# Editing a nanobody against a Flavobacteriales PIN domain protein

The starting design is a 122-residue nanobody (VHH) directed at a PIN domain-containing protein from a Flavobacteriales bacterium.

Target sequence, possibly one domain of the protein: MMRVLVDSDVVIAAMAGNEDQSASSTVVMNALSAGAFTGLTTPILLANIMYILGNKWRVSRKYQDRPRVARAMNSLLPMFTLLPVNMADFYASLASEFADLEDAVQHSAAVHAGNVDAILTCNVKDYRTASLP

Starting design: QVQLQESGGGLVQAGGSLRLSCAAAGRTFRILVMGWFRQAPGKEREFVGTMTSSNGKTYYADSVKGRFIISRDNAKNTVYLQMNSLKPEDTAVYYCAALAISTSSRRLHPYWGQGTQVTVSS

Predicted starting complex, target first:
Amino acid sequence: MMRVLVDSDVVIAAMAGNEDQSASSTVVMNALSAGAFTGLTTPILLANIMYILGNKWRVSRKYQDRPRVARAMNSLLPMFTLLPVNMADFYASLASEFADLEDAVQHSAAVHAGNVDAILTCNVKDYRTASLP
Amino acid sequence: QVQLQESGGGLVQAGGSLRLSCAAAGRTFRILVMGWFRQAPGKEREFVGTMTSSNGKTYYADSVKGRFIISRDNAKNTVYLQMNSLKPEDTAVYYCAALAISTSSRRLHPYWGQGTQVTVSS
Repeated sequence: MMRVLVDSDVVIAAMAGNEDQSASSTVVMNALSAGAFTGLTTPILLANIMYILGNKWRVSRKYQDRPRVARAMNSLLPMFTLLPVNMADFYASLASEFADLEDAVQHSAAVHAGNVDAILTCNVKDYRTASLP
Repeated sequence: QVQLQESGGGLVQAGGSLRLSCAAAGRTFRILVMGWFRQAPGKEREFVGTMTSSNGKTYYADSVKGRFIISRDNAKNTVYLQMNSLKPEDTAVYYCAALAISTSSRRLHPYWGQGTQVTVSS
């Protein structure tokens, strides 16, 4: 079964996105839920998802809608396998030619795992080429 | 790149049946999932059902379970939507969707067809 690292922007688009990306991200998330591939994530991507959803779903300017975020995360977490991120992945990111250092960390974690078949992101027009063994 | 072409749409009376087809064409790709979405006037695009290519497993929206059946031919890359016991509420543009990977880049992309109109008269 294919093992696919799913970027946080895909998940966020499906849960709370605008119409441009919501339908395509829904295809991805339904495929994942149906077992079409093994979904991979990282601690960094999960934290980013929680942060962005918490900012989008608020009960006031001061307070997030914590129960809504919790319900979303509880539905998402079982769908994914967690890839570890080590200090070596950060050093690799800093040495890389990636324009976005956070993306470089995720890429390094995927290479480090050695069994990631693809990386999925919403930016389909200008994909950065990723080397995966 | 995957190109999806829907066919089989049309006008049908309530209680009737209709079969949609979606053919996938292109070079150097592997399809993981194919399926159907629909969009009624003034509404958001809604999930209808999918089929996983590797094992043929299907998943349906609650609103169509028991009435709609997704199948494929043995040549793969073509899926069908058999729509039975049609209701006026099923009137929509039906879109084929696919999740496919380029074998060269290992990048996974969703793809969409142009849509086919289904109209169910009361």

Numbering is sequential along each chain and follows no antibody scheme. All complexes are computer models, so every contact and binding outcome is a prediction rather than a measurement.

The binder's framework lies against a target helix, with Phe37, Phe47 and Trp112 covering target Ala23, Ser24, Thr26, Val27 and Asn30. CDR1 meets target Met2 and Ala31, and CDR2 meets Ala36. CDR3 extends across target strand residues Val4 and Leu120 to the loops bearing Tyr127 and Pro133.

Every edit is in the binder. Each mutant is compared with the reference, the best design so far, which is initially the starting design.

## 1. A97M+R107K+L108F

In CDR3, Ala97 grazes target Val27, Arg107 rests against target Tyr127, and Leu108 covers target Val4 and Leu120. Swapping in A97M+R107K+L108F is predicted to leave the nanobody a weaker binder, so the reference stands.

The mutant cannot be placed reliably on the target, leaving no contacts to interpret. Added bulk at 97 or 108 may be responsible, but no edit is isolated.

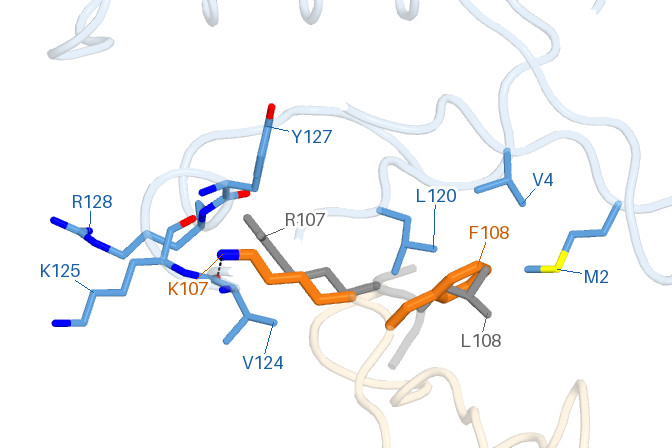
L108F and R107K near target Val4, Leu120 and Tyr127, with old side chains gray, new ones orange and target residues blue. In every panel, a dashed line is a polar contact in that particular model; the discussion ignores those that don't recur across predictions.

## 2. T52V+R107Y

Thr52 in CDR2 touches target Ala36, while Arg107 lies against target Tyr127. Where T52V+R107Y is made, predicted affinity climbs sharply, and this mutant becomes the reference.

Val52 touches target Ala34 as well as Ala36. Tyr107 lies along target Val124, Tyr127 and Arg128 and hydrogen-bonds to their backbone. Binder Arg30 also reaches target Met2, and binder Tyr59 touches and hydrogen-bonds to target Ala34. Replacing threonine's hydroxyl with a methyl plausibly suits the nonpolar alanines, although the two edits' contributions cannot be separated.

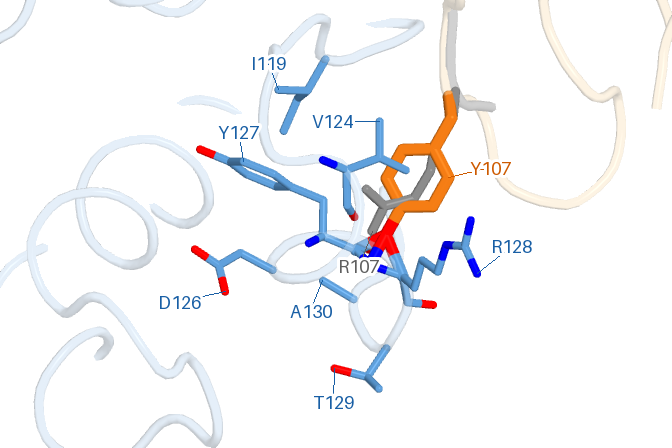
R107Y beside target Val124, Tyr127 and Arg128.

## 3. L108V

Leu108 in CDR3 sits on target Val4 and Leu120. In the L108V variant, the modelled bond with the target is about as strong as in the reference, which is retained.

Valine keeps both contacts, and binder residues 106 and 108 gain backbone hydrogen bonds with the backbone of target Ile119. These may offset the smaller side chain's loss of nonpolar surface.

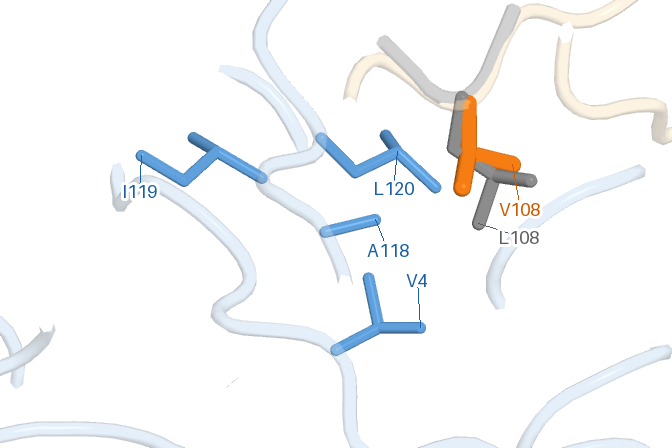
L108V with target Val4, Ile119 and Leu120.

## 4. L32I

In the reference, Leu32 of CDR1 touches target Met2 and Phe37. L32I is predicted to be binding-neutral and is not kept.

Isoleucine retains target Met2 and exchanges Phe37 for Ala36, apparently an even trade. Elsewhere, binder Arg106 gains a salt bridge to target Asp117 and a backbone hydrogen bond to Ile119, and binder Glu44 no longer lies near the like-charged target Glu19. These favorable-looking changes bring no evident benefit.

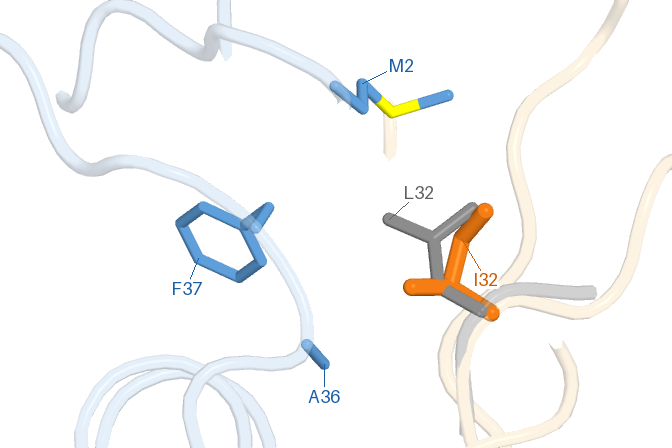
L32I among target Met2, Ala36 and Phe37.

## 5. R30F+R106L

Arg30 in CDR1 touches target Met2. Arg106 in CDR3 lies against target Asp117 and hydrogen-bonds to the backbone of Val116 and Pro133. With R30F+R106L, predicted binding weakens, and both edits are dropped.

Phe30 still meets target Met2, while Leu106 touches target Leu132 and pairs its backbone with Ile119. Leucine's side chain cannot donate hydrogen bonds or complement an aspartate, which may explain the loss, though R30F could also contribute.

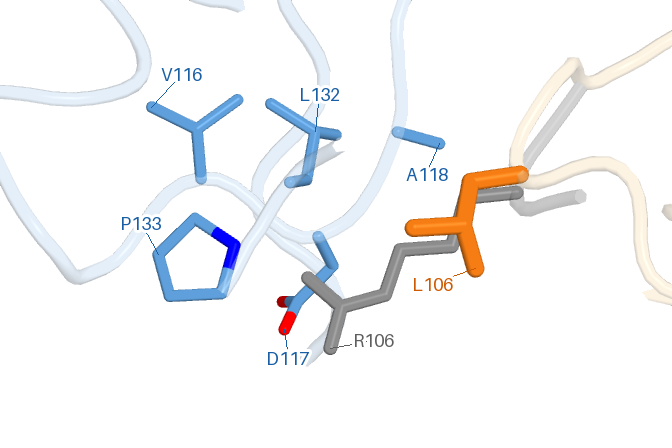
R106L near target Asp117, Leu132 and Pro133.

## 6. P110V

Pro110, late in CDR3, rests on Ser24 of the target helix. Swapping in P110V is expected to make the nanobody a stronger binder, and the edit joins the reference.

Val110 keeps target Ser24 and also reaches Val27. Its branched side chain probably covers the helix's nonpolar surface better than the proline ring does.

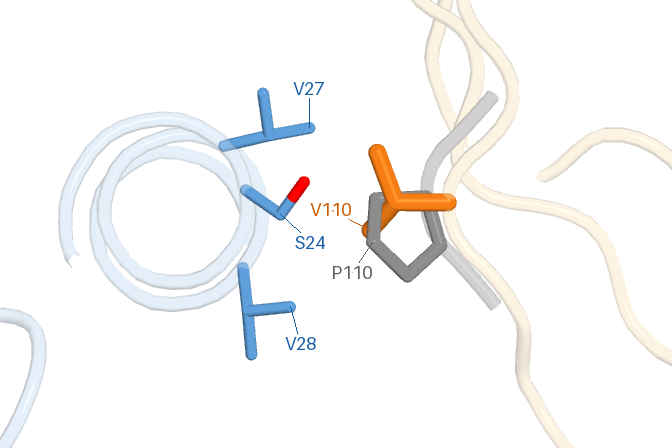
P110V beside target Ser24, Val27 and Val28.

## 7. L108I

Binder Leu108 still covers target Val4 and Leu120. Where L108I is made, computed affinity is preserved, and the reference is unchanged.

Isoleucine holds both contacts and adds target Ala118. Since leucine, valine and isoleucine perform alike, this patch seems tolerant of how an aliphatic side chain branches.

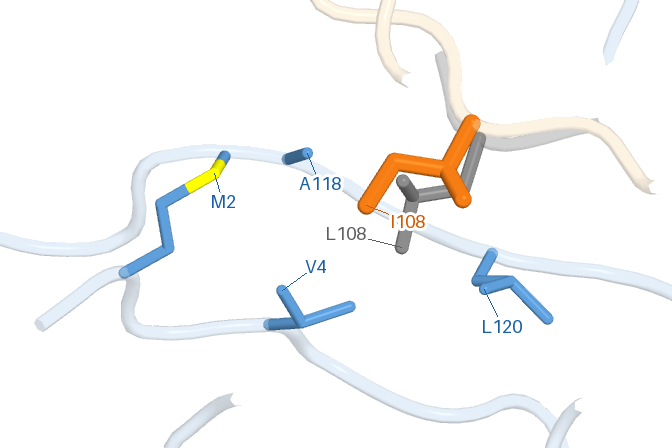
L108I with target Val4, Ala118 and Leu120.

## 8. Y107L

In the current reference, Tyr107 of CDR3 leans on target Tyr127. In the Y107L variant, predicted binding is about as strong as in the reference, so tyrosine stays.

Leu107 only brushes target Arg128. Meanwhile, binder Gln39 gains a hydrogen bond to target Glu19, and binder Arg45 meets target Ala23. Either these compensate, or the contact between the tyrosines contributes little.

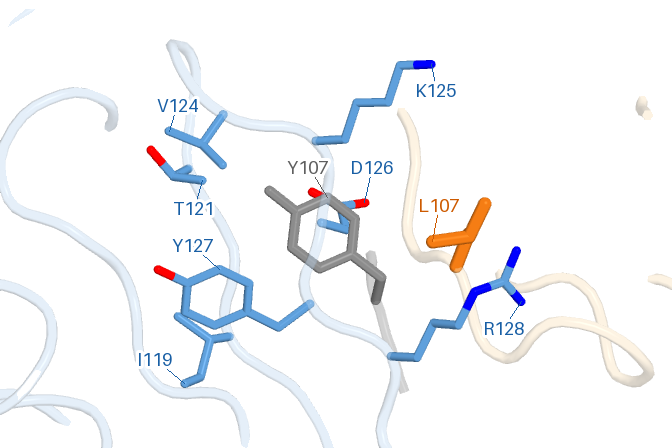
Y107L near target Val124, Tyr127 and Arg128.

## 9. V33L+R106Y+V110I

Val33 in CDR1 touches target Ala31. In CDR3, Arg106 meets target Asp117 and hydrogen-bonds to the Pro133 backbone, while Val110 covers target Ser24 and Val27. V33L+R106Y+V110I is a large predicted loss for binding and is discarded.

Leu33 keeps target Ala31, and Ile110 trades target Val27 for Val28. Tyr106 lies against target Ser131 and Leu132, with a backbone hydrogen bond to Ile119. Crowding along the helix and removal of arginine's polar contacts are both plausible causes.

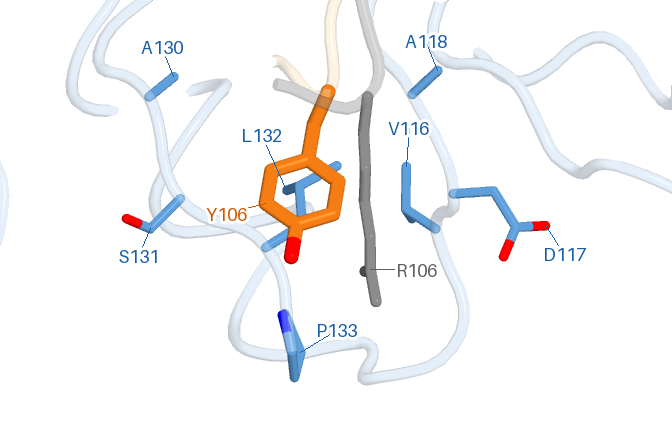
R106Y near target Asp117, Ser131, Leu132 and Pro133.

## 10. S105D

Ser105 in CDR3 makes no lasting contact with the target. With S105D, predicted binding holds steady, and serine is retained.

Aspartate likewise finds no stable partner, so its charge probably remains in solvent.

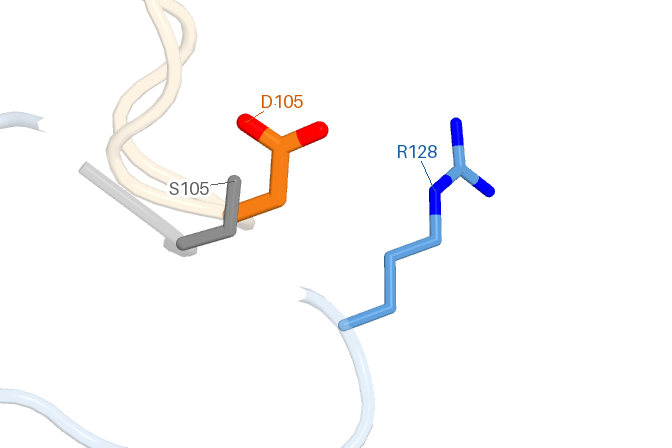
S105D with target Arg128.

## 11. L32I+Y107R

Binder Leu32 touches target Met2 and Phe37, and binder Tyr107 touches target Tyr127. Swapping in L32I+Y107R is predicted to give an equally good binder, and the reference stands.

Ile32 meets target Ala36, Arg107 skims the target loop from Asp126 to Thr129, and binder Gln39 hydrogen-bonds to target Glu19. Together with mutant 8, this suggests that tyrosine is dispensable in this background, even though it arrived as part of a large improvement.

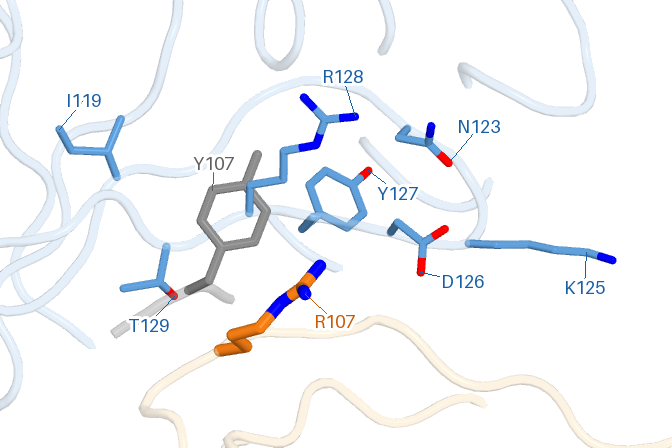
Y107R beside target Asp126, Tyr127, Arg128 and Thr129.

## 12. L32V+S105E+L108W

Binder Leu32 contacts target Met2 and Phe37, binder Ser105 has no consistent partner, and binder Leu108 covers target Val4 and Leu120. Where L32V+S105E+L108W is made, predicted affinity slips, and none of the edits is kept.

Val32 only grazes target Ala36, while Glu105 forms a salt bridge with target Arg128. Trp108 spreads over target Met2, Val4, Phe37, Ala118 and Leu120. Binder Tyr107 gains target Ile119, but binder Leu99 loses target Phe37. The large indole may displace its neighbors, or the shortened residue 32 may leave a gap.

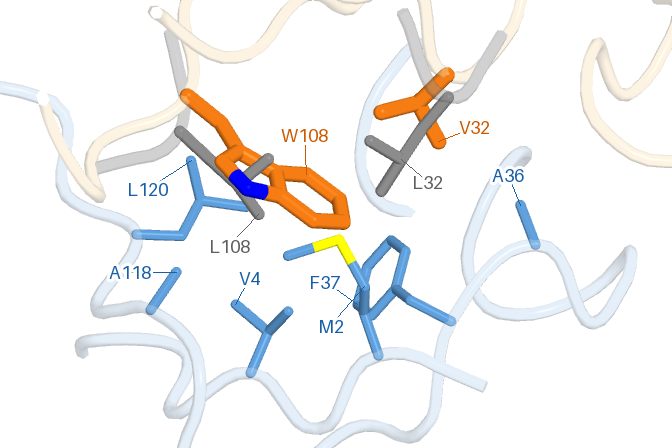
L108W and L32V around target Met2, Val4, Phe37 and Leu120.

## 13. L32I+I101V+L108V

Leu32 in CDR1 touches target Met2 and Phe37. In CDR3, Ile101 also touches target Met2, and Leu108 covers target Val4 and Leu120. In the L32I+I101V+L108V variant, the modelled bond with the target is stronger than in the reference, and all three edits are carried forward.

Ile32 meets target Met2 and Ala36, and Val101 keeps Met2. Val108 retains its partners and adds a backbone hydrogen bond to target Ile119, which binder Tyr107 now touches too. L32I and L108V are each neutral in an earlier reference, and I101V is untested alone, so the gain could reflect I101V or a better joint fit.

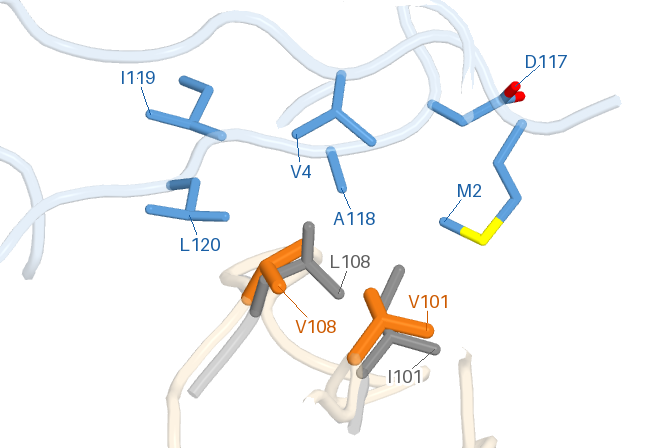
L108V and I101V near target Met2, Val4, Ile119 and Leu120.

## 14. L99F

Leu99 in CDR3 rests against target Phe37. L99F is a large predicted loss for binding, so leucine stays.

Phe99 reaches target Val28 and Leu120 as well as Phe37. However, binder Glu44, Arg106 and Tyr107 lose their packing against target Glu19, Leu132 and Ile119, respectively. The ring probably acts as a wedge, gaining local contacts while unsettling the wider interface.

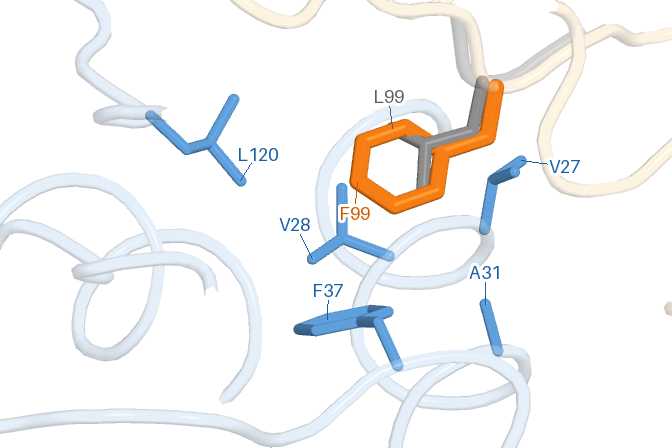
L99F among target Val28, Phe37 and Leu120.

## 15. V110L

Binder Val110 sits against Ser24 and Val27 of the target helix. With V110L, predicted binding weakens greatly, and valine is retained.

Leucine touches the same residues, while binder Leu99 gains target Val28 and binder Arg106 loses its packing against target Leu132. These shifts hardly explain so large an effect. A tight site that prefers a compact side chain would fit both this result and the isoleucine in mutant 9.

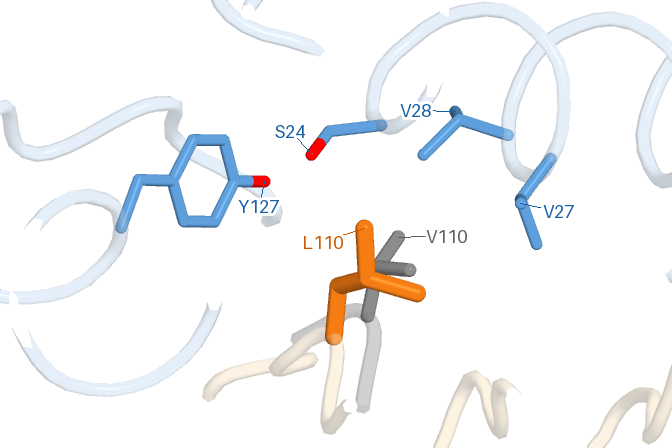
V110L beside target Ser24, Val27 and Val28.

## 16. S102N

Ser102 in CDR3 has no persistent contact with the target. Swapping in S102N is predicted to leave the nanobody a stronger binder, and this mutant becomes the reference.

Asn102 also stays clear of the target, although binder His109 gains a contact with target Val124. No direct contact explains the improvement, but asparagine may influence the shape of the loop.

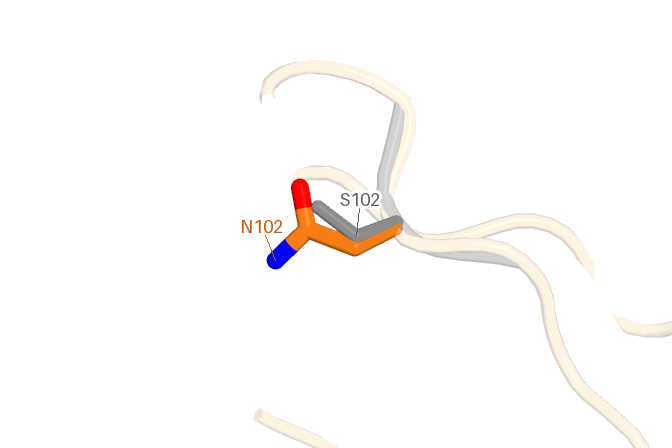
S102N, with no target residue near enough to be drawn.

## The resulting design

The best design overall is mutant 16, which carries L32I+T52V+I101V+S102N+R107Y+L108V+P110V. It is predicted to bind far better than the starting design, and its interface is modelled with confidence.

Final sequence: QVQLQESGGGLVQAGGSLRLSCAAAGRTFRIIVMGWFRQAPGKEREFVGTMVSSNGKTYYADSVKGRFIISRDNAKNTVYLQMNSLKPEDTAVYYCAALAVNTSSRYVHVYWGQGTQVTVSS

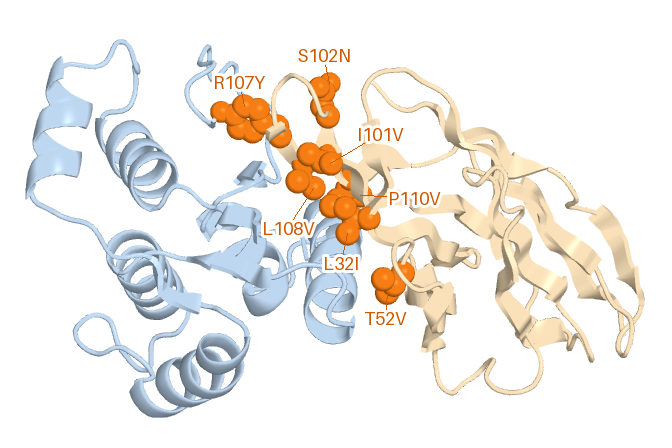
The final complex, with the target pale blue, the binder pale orange and side chains that differ from the start as orange spheres.

## What this target wants from a binder

The predictions favor compact aliphatic side chains on the target's nonpolar surfaces. Along the helix, binder Phe37 and Trp112 cover target Val27, joined by Val110, which outperforms both proline and leucine. Against target Phe37, binder position 99 strongly prefers leucine to phenylalanine. Binder Ile32, Val52 and Val101 cover the patch around target Met2 and Ala36, though each enters as part of a combination.

At the target strands, binder position 108 accepts leucine, isoleucine or valine, with valine also pairing its backbone with target Ile119. Binder Arg106 hydrogen-bonds to the backbone of target Asp117, Leu132 and Pro133 and seems worth keeping, although it is never replaced alone. Binder positions 105 and 107 are more tolerant, and asparagine is favored over serine at 102.

The predictions chiefly argue against extra bulk: clearly for phenylalanine at 99 and leucine at 110, and tentatively for aromatic residues at 108. On this target, a side chain that touches more residues can still lower predicted affinity.